# Fitting a minibinder to an ABC transporter domain

Let's begin with the surface our binder covers: a largely hydrophobic stretch of beta strands, flanked by helices and bordered by charged side chains. It belongs to an ABC transporter domain-containing protein from Lachnospiraceae.

Here is the target: MNINGPELGMIFQFAGSSFCPVRKIGTQLYEVVKAHKDISKEEFHSQVNELLDKLGFEDTVRILESYPNELSGGMQQRVGIVAAMLLNPKVLLADEPTSAMDVTIQKQAVEEMLKVRDVFGTSIILVTHNIGVVNAMADNLLVLRHGHIVEMGKTDDVINNPSEDYTKKLMEAVPRIKVSN

And here is our 94-residue starting binder: PRSFEEILRELLEENRPEDPEETAEVIHRALVEFAREARFDPDLQRALASEVVRRLFLEAEGSPIVLIAPDGRLAIAVYFDEDGPILAFSDRAR

This is the structural model for those sequences.
Amino acid sequence: MNINGPELGMIFQFAGSSFCPVRKIGTQLYEVVKAHKDISKEEFHSQVNELLDKLGFEDTVRILESYPNELSGGMQQRVGIVAAMLLNPKVLLADEPTSAMDVTIQKQAVEEMLKVRDVFGTSIILVTHNIGVVNAMADNLLVLRHGHIVEMGKTDDVINNPSEDYTKKLMEAVPRIKVSN
Amino acid sequence: PRSFEEILRELLEENRPEDPEETAEVIHRALVEFAREARFDPDLQRALASEVVRRLFLEAEGSPIVLIAPDGRLAIAVYFDEDGPILAFSDRAR
């Protein structure tokens, strides 16, 4: 089901893999926006440059003139966030945006999503298997098993000092990341 | 307004879900009801009630879902391991 549009933006796992490899990033981004609203190429470049600046990108011309395979995996993910934000969605749906990344890149991706929330007021719906991302974004954690509440409390407490055996085992199995305040 | 936890506990007690899919449905209903009582932006309420978000709760496998309201009042993570989801809520005080 396609939900990309003004109200919902989507980030898929490996967002860079959604790009056509033989076409420049800037061209593909323009096509996304043109498909949803009447915009000139000049207006598009103005809007995308403003968005990139607000998100702290450097060397925006090089990024837009690059092919997807010329970007690192982390940069491809950041560009995927840009693609989702081009239509100023009220809600950003991120489907496993960090699952294929090493820990350092996962931290950067979380920081970008928090920046999007803070800068634009965008609500984020995040699908991830990384409990460290959950800790960075949620203050309270509820653990369910087979429809029953196993444990609940402050996210830091449940992650770092779980009281139930199931929760302890679950937390031992997942990596943690630290997010800059 | 009632907290998300209060709403969720009441709906779990009322519906007594028997399997993970029924539980996920109750969790999603609690989210939608909380968003209404907390007077979230109408566009956000509509997004949360949408079939797309509902299916994320029903079909999320091996991944949590985290919802963050602009004012930090709610963040939900649904973590699916082989035994079921982990759900988190927040009023994100910064």
């Amino acid at each position: 089901m396609n939900i990309n549009g003004p109200e919902l933006g989507m980030i898929f796992q490996f967002a860079g893999s959604s790009f056509c490899p033989v076409r420049k990033i800037g061209t593909q981004l323009y096509e996304v926006v043109k498909a949803h609203k009447d915009i000139s190429k000049e207006e598009f470049h103005s809007q995308v440059n403003e968005l990139l600046d607000k998100l702290g990108f450097e060397d925006t011309v090089r990024i837009l003139e690059s092919y997807p395979n010329e970007l690192s995996g982390g940069m491809q993910q950041r560009v995927g966030i840009v693609a989702a934000m081009l239509l100023n969605p009220k809600v950003l749906l991120a489907d496993e945006p960090t699952s294929a990344m090493d820990v350092t890149i996962q931290k950067q991706a979380v920081e970008e999503m928090l920046k999007v929330r803070d800068v634009f007021g965008t609500s984020i719906i995040l699908v991830t298997h990384n409990i460290g991302v959950v800790n960075a974004m949620a203050d309270n954690l509820l653990v369910l098993r087979h429809g029953h509440i196993v444990e609940m409390g402050k996210t830091d407490d449940v992650i770092n000092n779980p009281s139930e055996d199931y929760t302890k085992k679950l937390m031992e199995a997942v990596p943690r990341i630290k997010v800059s305040n | 307004p009632r907290s998300f936890e209060e709403i969720l506990r009441e709906l779990l007690e009322e519906n007594r879900p028997e399997d993970p899919e029924e539980t996920a449905e109750v969790i999603h209903r609690a989210l939608v009801e909380f968003a209404r009582e907390a007077r979230f932006d109408p566009d956000l309420q509509r997004a949360l009630a949408s079939e797309v978000v509902r299916r994320l709760f029903l079909e999320a496998e091996g991944s949590p879902i985290v919802l963050i309201a602009p004012d930090g009042r709610l963040a939900i993570a649904v973590y699916f391991d082989e035994d079921g989801p982990i759900l988190a809520f927040s009023d994100r005080a910064r």

All the structures and binding effects are model predictions, so experiments might tell a different story.

Each round mutates the template, meaning the best design so far. I'll always identify target residues as the target's; all others are the binder's.

## Round 1: p.Asp43Trp, p.Pro64Lys, p.Ile68Arg, p.Ala77Pro

These four mutations: a worse predicted binder. In the template, Pro64 and Ala77 lie against target Val134, and Ile68 against target Arg117 and Met137. The variant cannot be placed reliably, so we can only suspect that proline disturbs the second strand or that the new charges fit poorly.

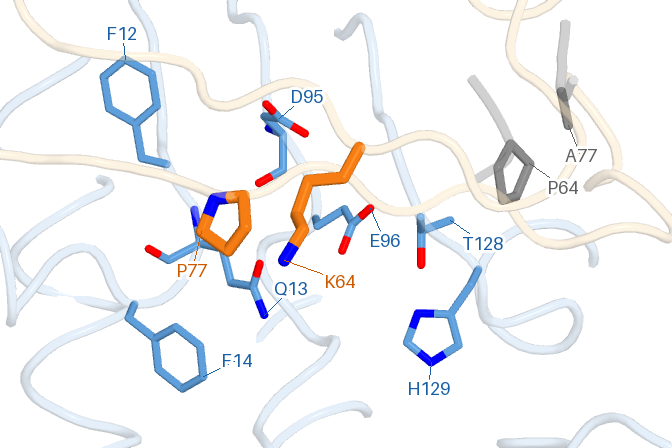
Here are p.Pro64Lys and p.Ala77Pro overlaid on the template's pose near target Thr128 and His129, with old side chains gray, new ones orange and target residues blue. Only one of the repeated predictions is pictured each time, with dashes for its possible hydrogen bonds; the text follows the consensus of the predictions, so the two can differ.

## Round 2: p.Asp43Trp, p.Ala47Lys, p.Pro85Leu, p.Leu87Arg

The computed verdict on this variant: destabilizing for binding. Again, no trustworthy pose emerges. Ala47 and Leu87 normally meet target Val91 and Leu142, respectively, and such hydrophobic partners probably make poor neighbours for charges.

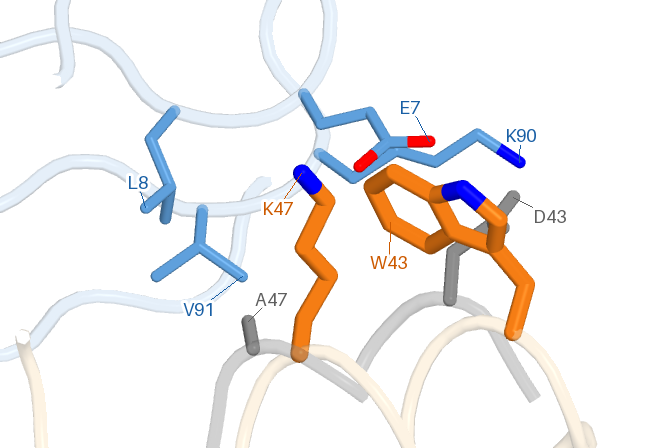
We see p.Asp43Trp and p.Ala47Lys overlaid on the template's pose, near target Glu7, Lys90 and Val91.

## Round 3: p.Pro64Val, p.Asp83Glu, p.Phe89Trp

Put simply, these mutations are predicted to make the binder stick more tightly. The longer Glu83 forms a salt bridge with target Arg145, and the larger ring of Trp89 reaches target Met152. Val64 keeps the backbone hydrogen bond to target Thr128. We can't separate their contributions, and all three enter the template.

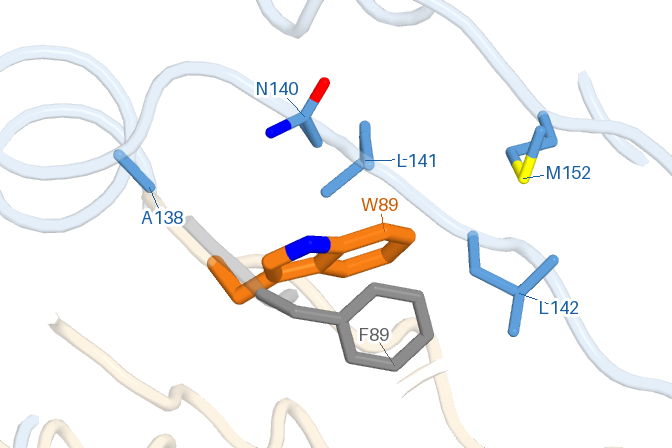
This is p.Phe89Trp beside target Asn140, Leu142 and Met152.

## Round 4: p.Ile68Leu, p.Pro85Ala

Following these mutations, the modelled complex shows improved binding. Leu68 exchanges packing against target Arg117 for target Ile124, perhaps a better hydrophobic match. Ala85 gives up packing against target Leu144 but retains their backbone hydrogen bond. We carry both forward.

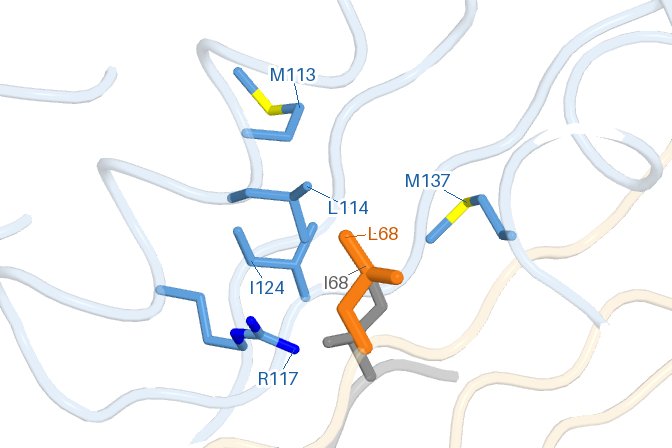
Here is p.Ile68Leu among target Leu114, Arg117, Ile124 and Met137.

## Round 5: p.Ile65Leu, p.Glu83Arg

If this pair is tested, it is expected to come out behind the template. Leu65 settles against target Ile125, but reversing the charge at 83 removes salt bridges to target Arg145 and Lys169, plus a backbone bond to target His146. That positive patch probably disfavors arginine.

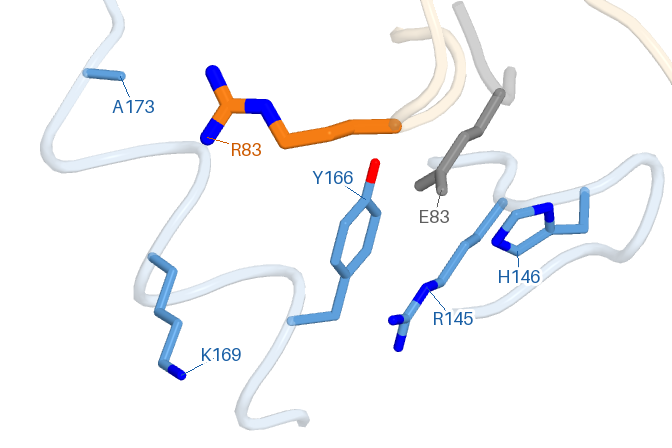
We see p.Glu83Arg with target Arg145, His146, Tyr166 and Lys169.

## Round 6: p.Leu44Arg, p.Arg46Lys, p.Val52Trp

This trio: a far worse predicted binder. Arg44 replaces packing with hydrogen bonds to target Gly121 and Ser123, Lys46 grazes target Glu7, and Trp52 meets target Leu8 as valine does. Farther away, Val64 loses its backbone bond to target Thr128, which may matter more than these local changes.

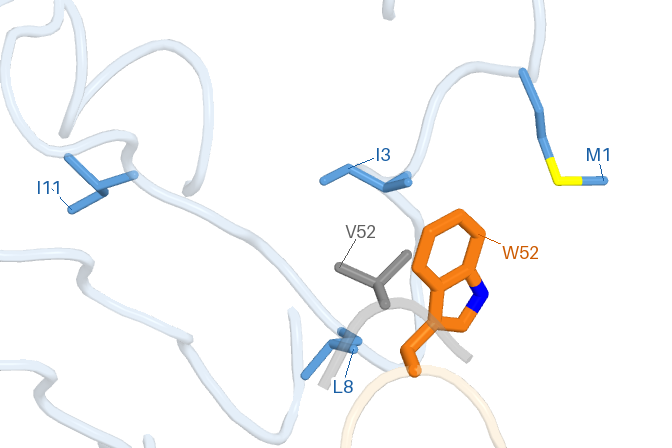
This is p.Val52Trp near target Ile3 and Leu8.

## Round 7: p.Arg9Asn, p.Ile65Val, p.Tyr79Asp, p.Ala85Leu

The predicted verdict here: strongly destabilizing for binding. The template rests Arg9 against target Ile149 and Tyr79 against target Ile131. Putting an acid in that aromatic position looks costly, but without a dependable pose this remains a guess.

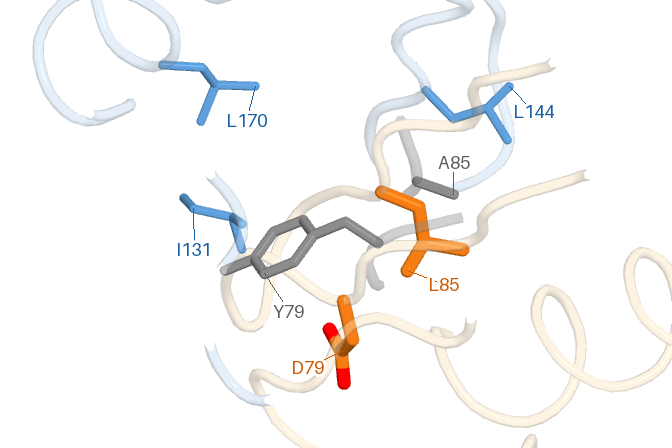
Here are p.Ala85Leu and p.Tyr79Asp with target Ile131, Leu144 and Leu170.

## Round 8: p.Asp43Ala, p.Ser63Ile, p.Val64Pro, p.Glu83Asp

Simply put, we expect this set to tighten the binder's grip. Ala43 removes a negative charge near target Glu7, which now pairs with Arg46. Ile63 nestles against target Glu96, Val127 and His129, where serine offers little contact.

The other two mutations restore starting residues: Pro64 regains target His129, and Asp83 keeps the bridge to target Arg145. All four join the template and share the credit.

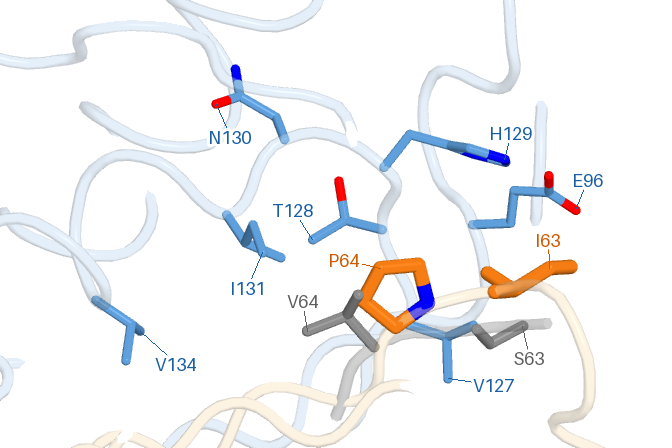
We see p.Val64Pro and p.Ser63Ile beside target Glu96, Val127, Thr128 and His129.

## Round 9: p.Leu8Val, p.Glu18Leu, p.Pro70Asp, p.Ile86Ala

After these mutations, predicted binding is severely impaired. Ile86 ordinarily fits among target Leu141, Val143 and Leu170, so alanine could leave a cavity. Binder Leu8 and Pro70 also touch the target, however, and the variant's placement is too uncertain to assign blame.

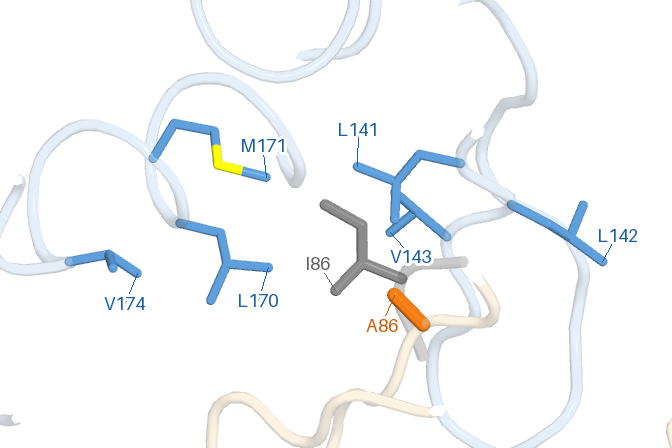
This is p.Ile86Ala among target Leu141, Val143 and Leu170.

## Round 10: p.Leu12Tyr, p.Leu68Asp

In a test, this pair is predicted to fall far behind the template. Tyr12 trades target Ile149 for target Gly147. Asp68 loses both packing and the backbone bond with target Ile124, plausibly because a carboxylate resists burial in this hydrophobic spot.

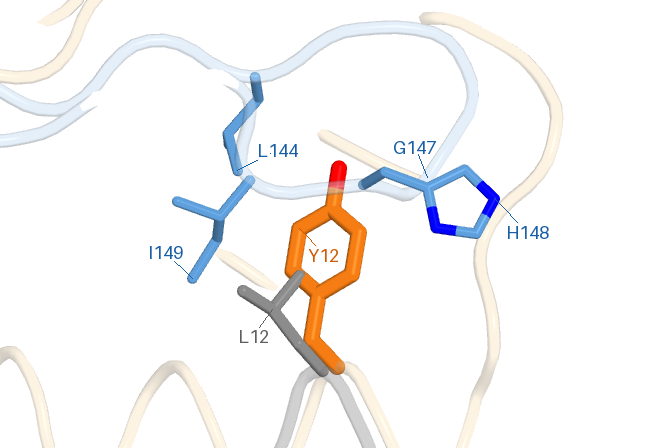
Here is p.Leu12Tyr near target Leu144, Gly147 and Ile149.

## Round 11: p.Ala47Arg, p.Leu87Ser, p.Arg92Glu

These three together: a much worse binder, by prediction. Arg47 leaves target Val91, Ser87 loses the backbone pairing with target Leu142, and Glu92 forfeits the salt bridge to target Asp139. The whole binder shifts, perhaps because several anchors go at once.

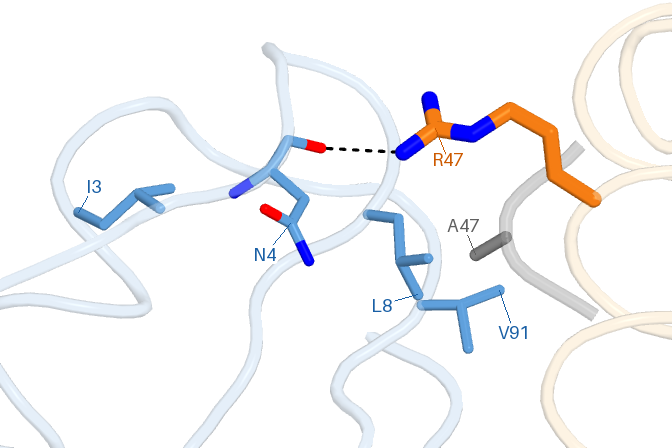
We see p.Ala47Arg with target Asn4, Leu8 and Val91.

## Round 12: p.Ile63Gln, p.Leu87Ile, p.Ala88Glu

The computed verdict: roughly neutral for binding. Gln63 hydrogen-bonds to target Glu96, and Glu88 bridges to target Arg176. Meanwhile, position 63 loses target His129 and position 87 loses target Leu144. Gains and losses may cancel, and the template stays.

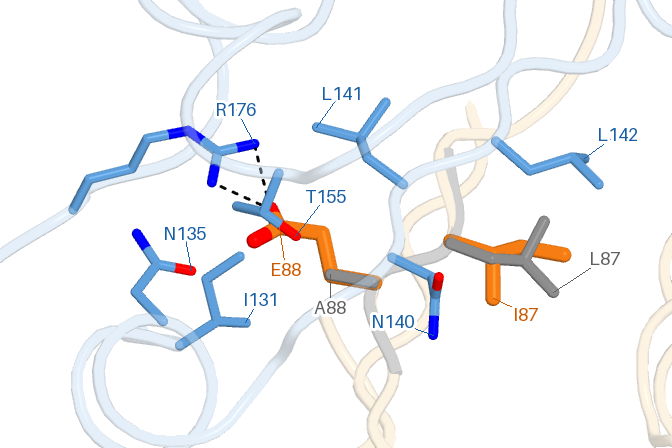
These are p.Ala88Glu and p.Leu87Ile near target Leu141, Leu142 and Arg176.

## Round 13: p.Ala47Phe, p.Asp83Leu, p.Trp89Phe

Put simply, the modelled binder now sticks far less tightly. Phe47 adds hydrophobic contacts, but Leu83 cannot keep the salt bridge to target Arg145, and Phe89 loses target Leu141 and Leu142. Those losses, or crowding at 47, could explain it.

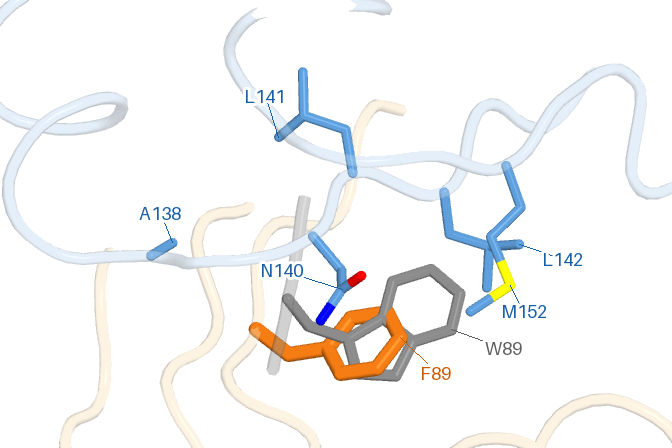
Here is p.Trp89Phe beside target Asn140, Leu141 and Leu142.

## Round 14: p.Ala43Glu, p.Ile63Ala, p.Trp89Phe

Following this set, the complex shows impaired binding in the prediction. An acid returns to 43, and the bridge from Arg46 to target Glu7 disappears. Ala63 only brushes target Val127 and His129. This time Phe89 reaches target Leu142 and Met152, so its contacts evidently depend on the accompanying mutations.

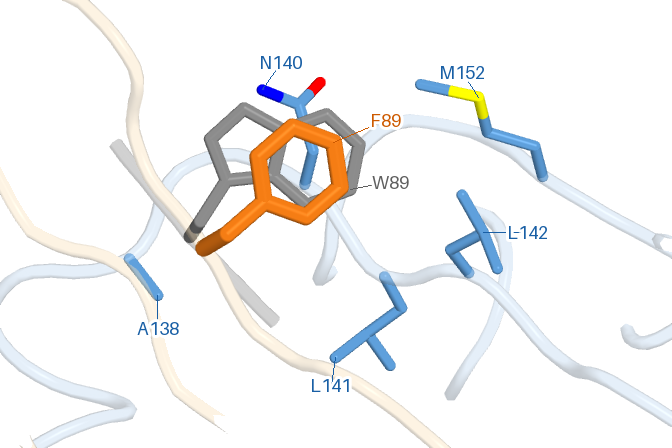
This is p.Trp89Phe with target Asn140, Leu142 and Met152.

## Round 15: p.Asp41Trp, p.Ala47Met

If tested, this variant is expected to trail the template by a wide margin. Yet Trp41 leans on target Lys90, and Met47 adds target Leu8 while keeping target Val91. These local gains don't explain the result. Elsewhere, Tyr79 loses target Leu170 and Glu82 its bridge to target Lys169.

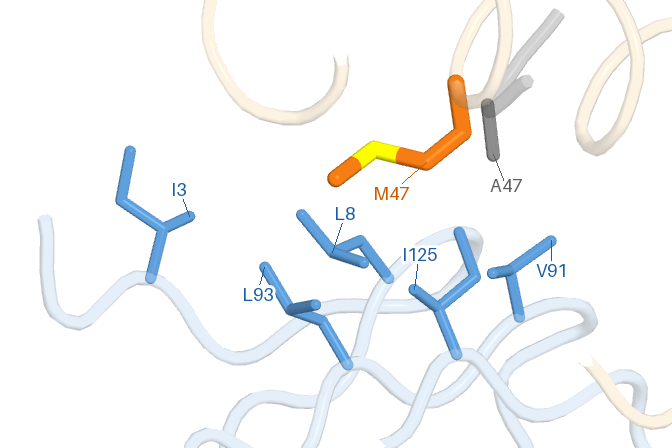
We see p.Ala47Met near target Leu8, Val91 and Ile125.

## Round 16: p.Leu8Ala, p.Leu44Phe, p.Leu68Ile, p.Tyr79Met

This combination: a far poorer predicted binder. Ile68 gains packing, but Ala8 loses target Leu142 and Phe44 loses target Val91. Met79 abandons target Leu170, Ala173 and Val174, suggesting that a flexible chain substitutes poorly for tyrosine's broad ring.

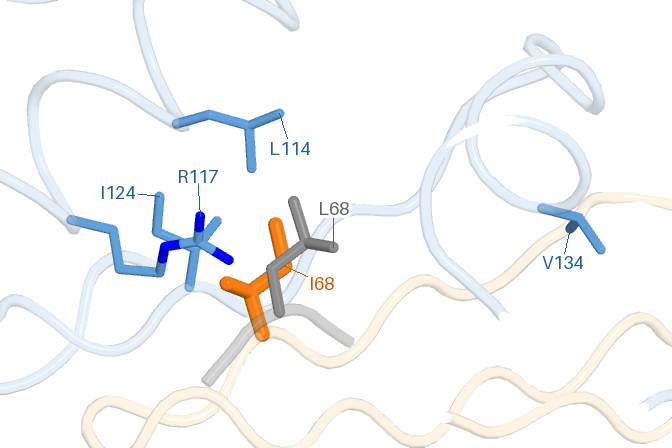
Here is p.Leu68Ile among target Leu114, Arg117 and Ile124.

## Round 17: p.Val52Arg, p.Ala75Asn

The predicted verdict on this pair: stabilizing for binding. Both old side chains scarcely reach the target. Arg52 now lies against target Met10 and Leu93, presumably using its long hydrocarbon stem, while Asn75 hydrogen-bonds to target Arg117. Either could drive the gain, and both enter the template.

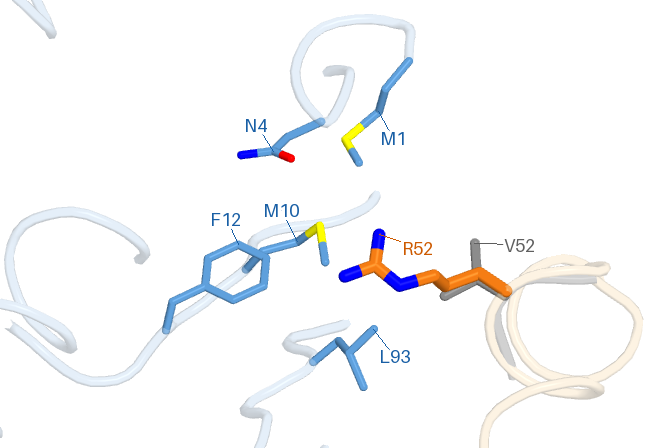
This is p.Val52Arg beside target Met10 and Leu93.

## Round 18: p.Pro17Ser, p.Leu67Met, p.Asp83His

In plain terms, these mutations are predicted to loosen the grip greatly. Met67 gains packing against target Ile125, but Ser17 loses the backbone bond to target Gly147. His83 gives up the bridges to target Arg145 and Lys169, again suggesting that this position needs an acid.

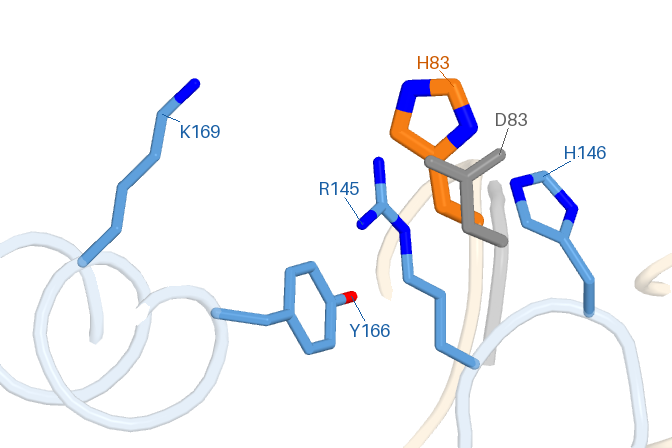
We see p.Asp83His with target Arg145, His146, Tyr166 and Lys169.

## What this target wants

Our overall best comes from round 17 and is predicted to bind far better than the start. It carries p.Asp43Ala, p.Val52Arg, p.Ser63Ile, p.Ile68Leu, p.Ala75Asn, p.Pro85Ala and p.Phe89Trp.

Here is its sequence: PRSFEEILRELLEENRPEDPEETAEVIHRALVEFAREARFDPALQRALASERVRRLFLEAEGIPIVLLAPDGRLNIAVYFDEDGAILAWSDRAR

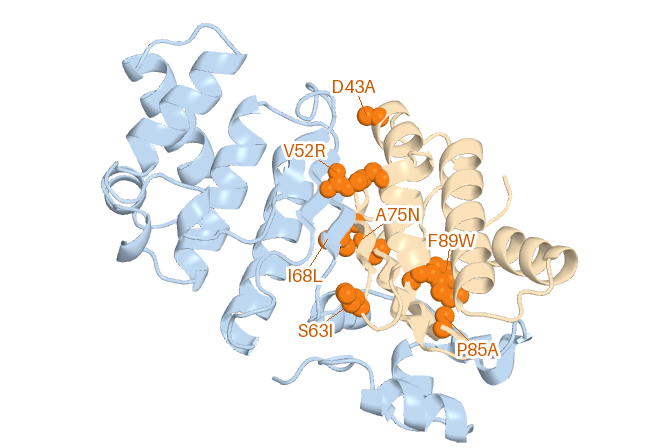
The whole final complex shows the target in pale blue and the binder in pale orange, with side chains that differ from the start as orange spheres.

Because mutations always arrive in groups, our lessons about single positions are inferences. The predictions favor two binder strands making backbone bonds with the target: Val66 and Leu68 on one, and Ala85, Leu87 and Trp89 on the other. They favor hydrophobic side chains at 68, 86 and 87, aromatic rings at 79 and 89, and enough length at 63 to reach target Val127, whether from isoleucine or glutamine.

Around that core, they favor an acid at 83, facing target Arg145 and Lys169, and arginines at 46 and 92, facing target Glu7 and Asp139. They also favor alanine at 43 and 47, and Arg52 together with Asn75.

They argue against acids at 68 or 79, shrinking 86 or 87, and removing the negative charge at 83. Bulk at 47 looks risky too: every variant that enlarges it is predicted to bind worse, even when it adds contacts.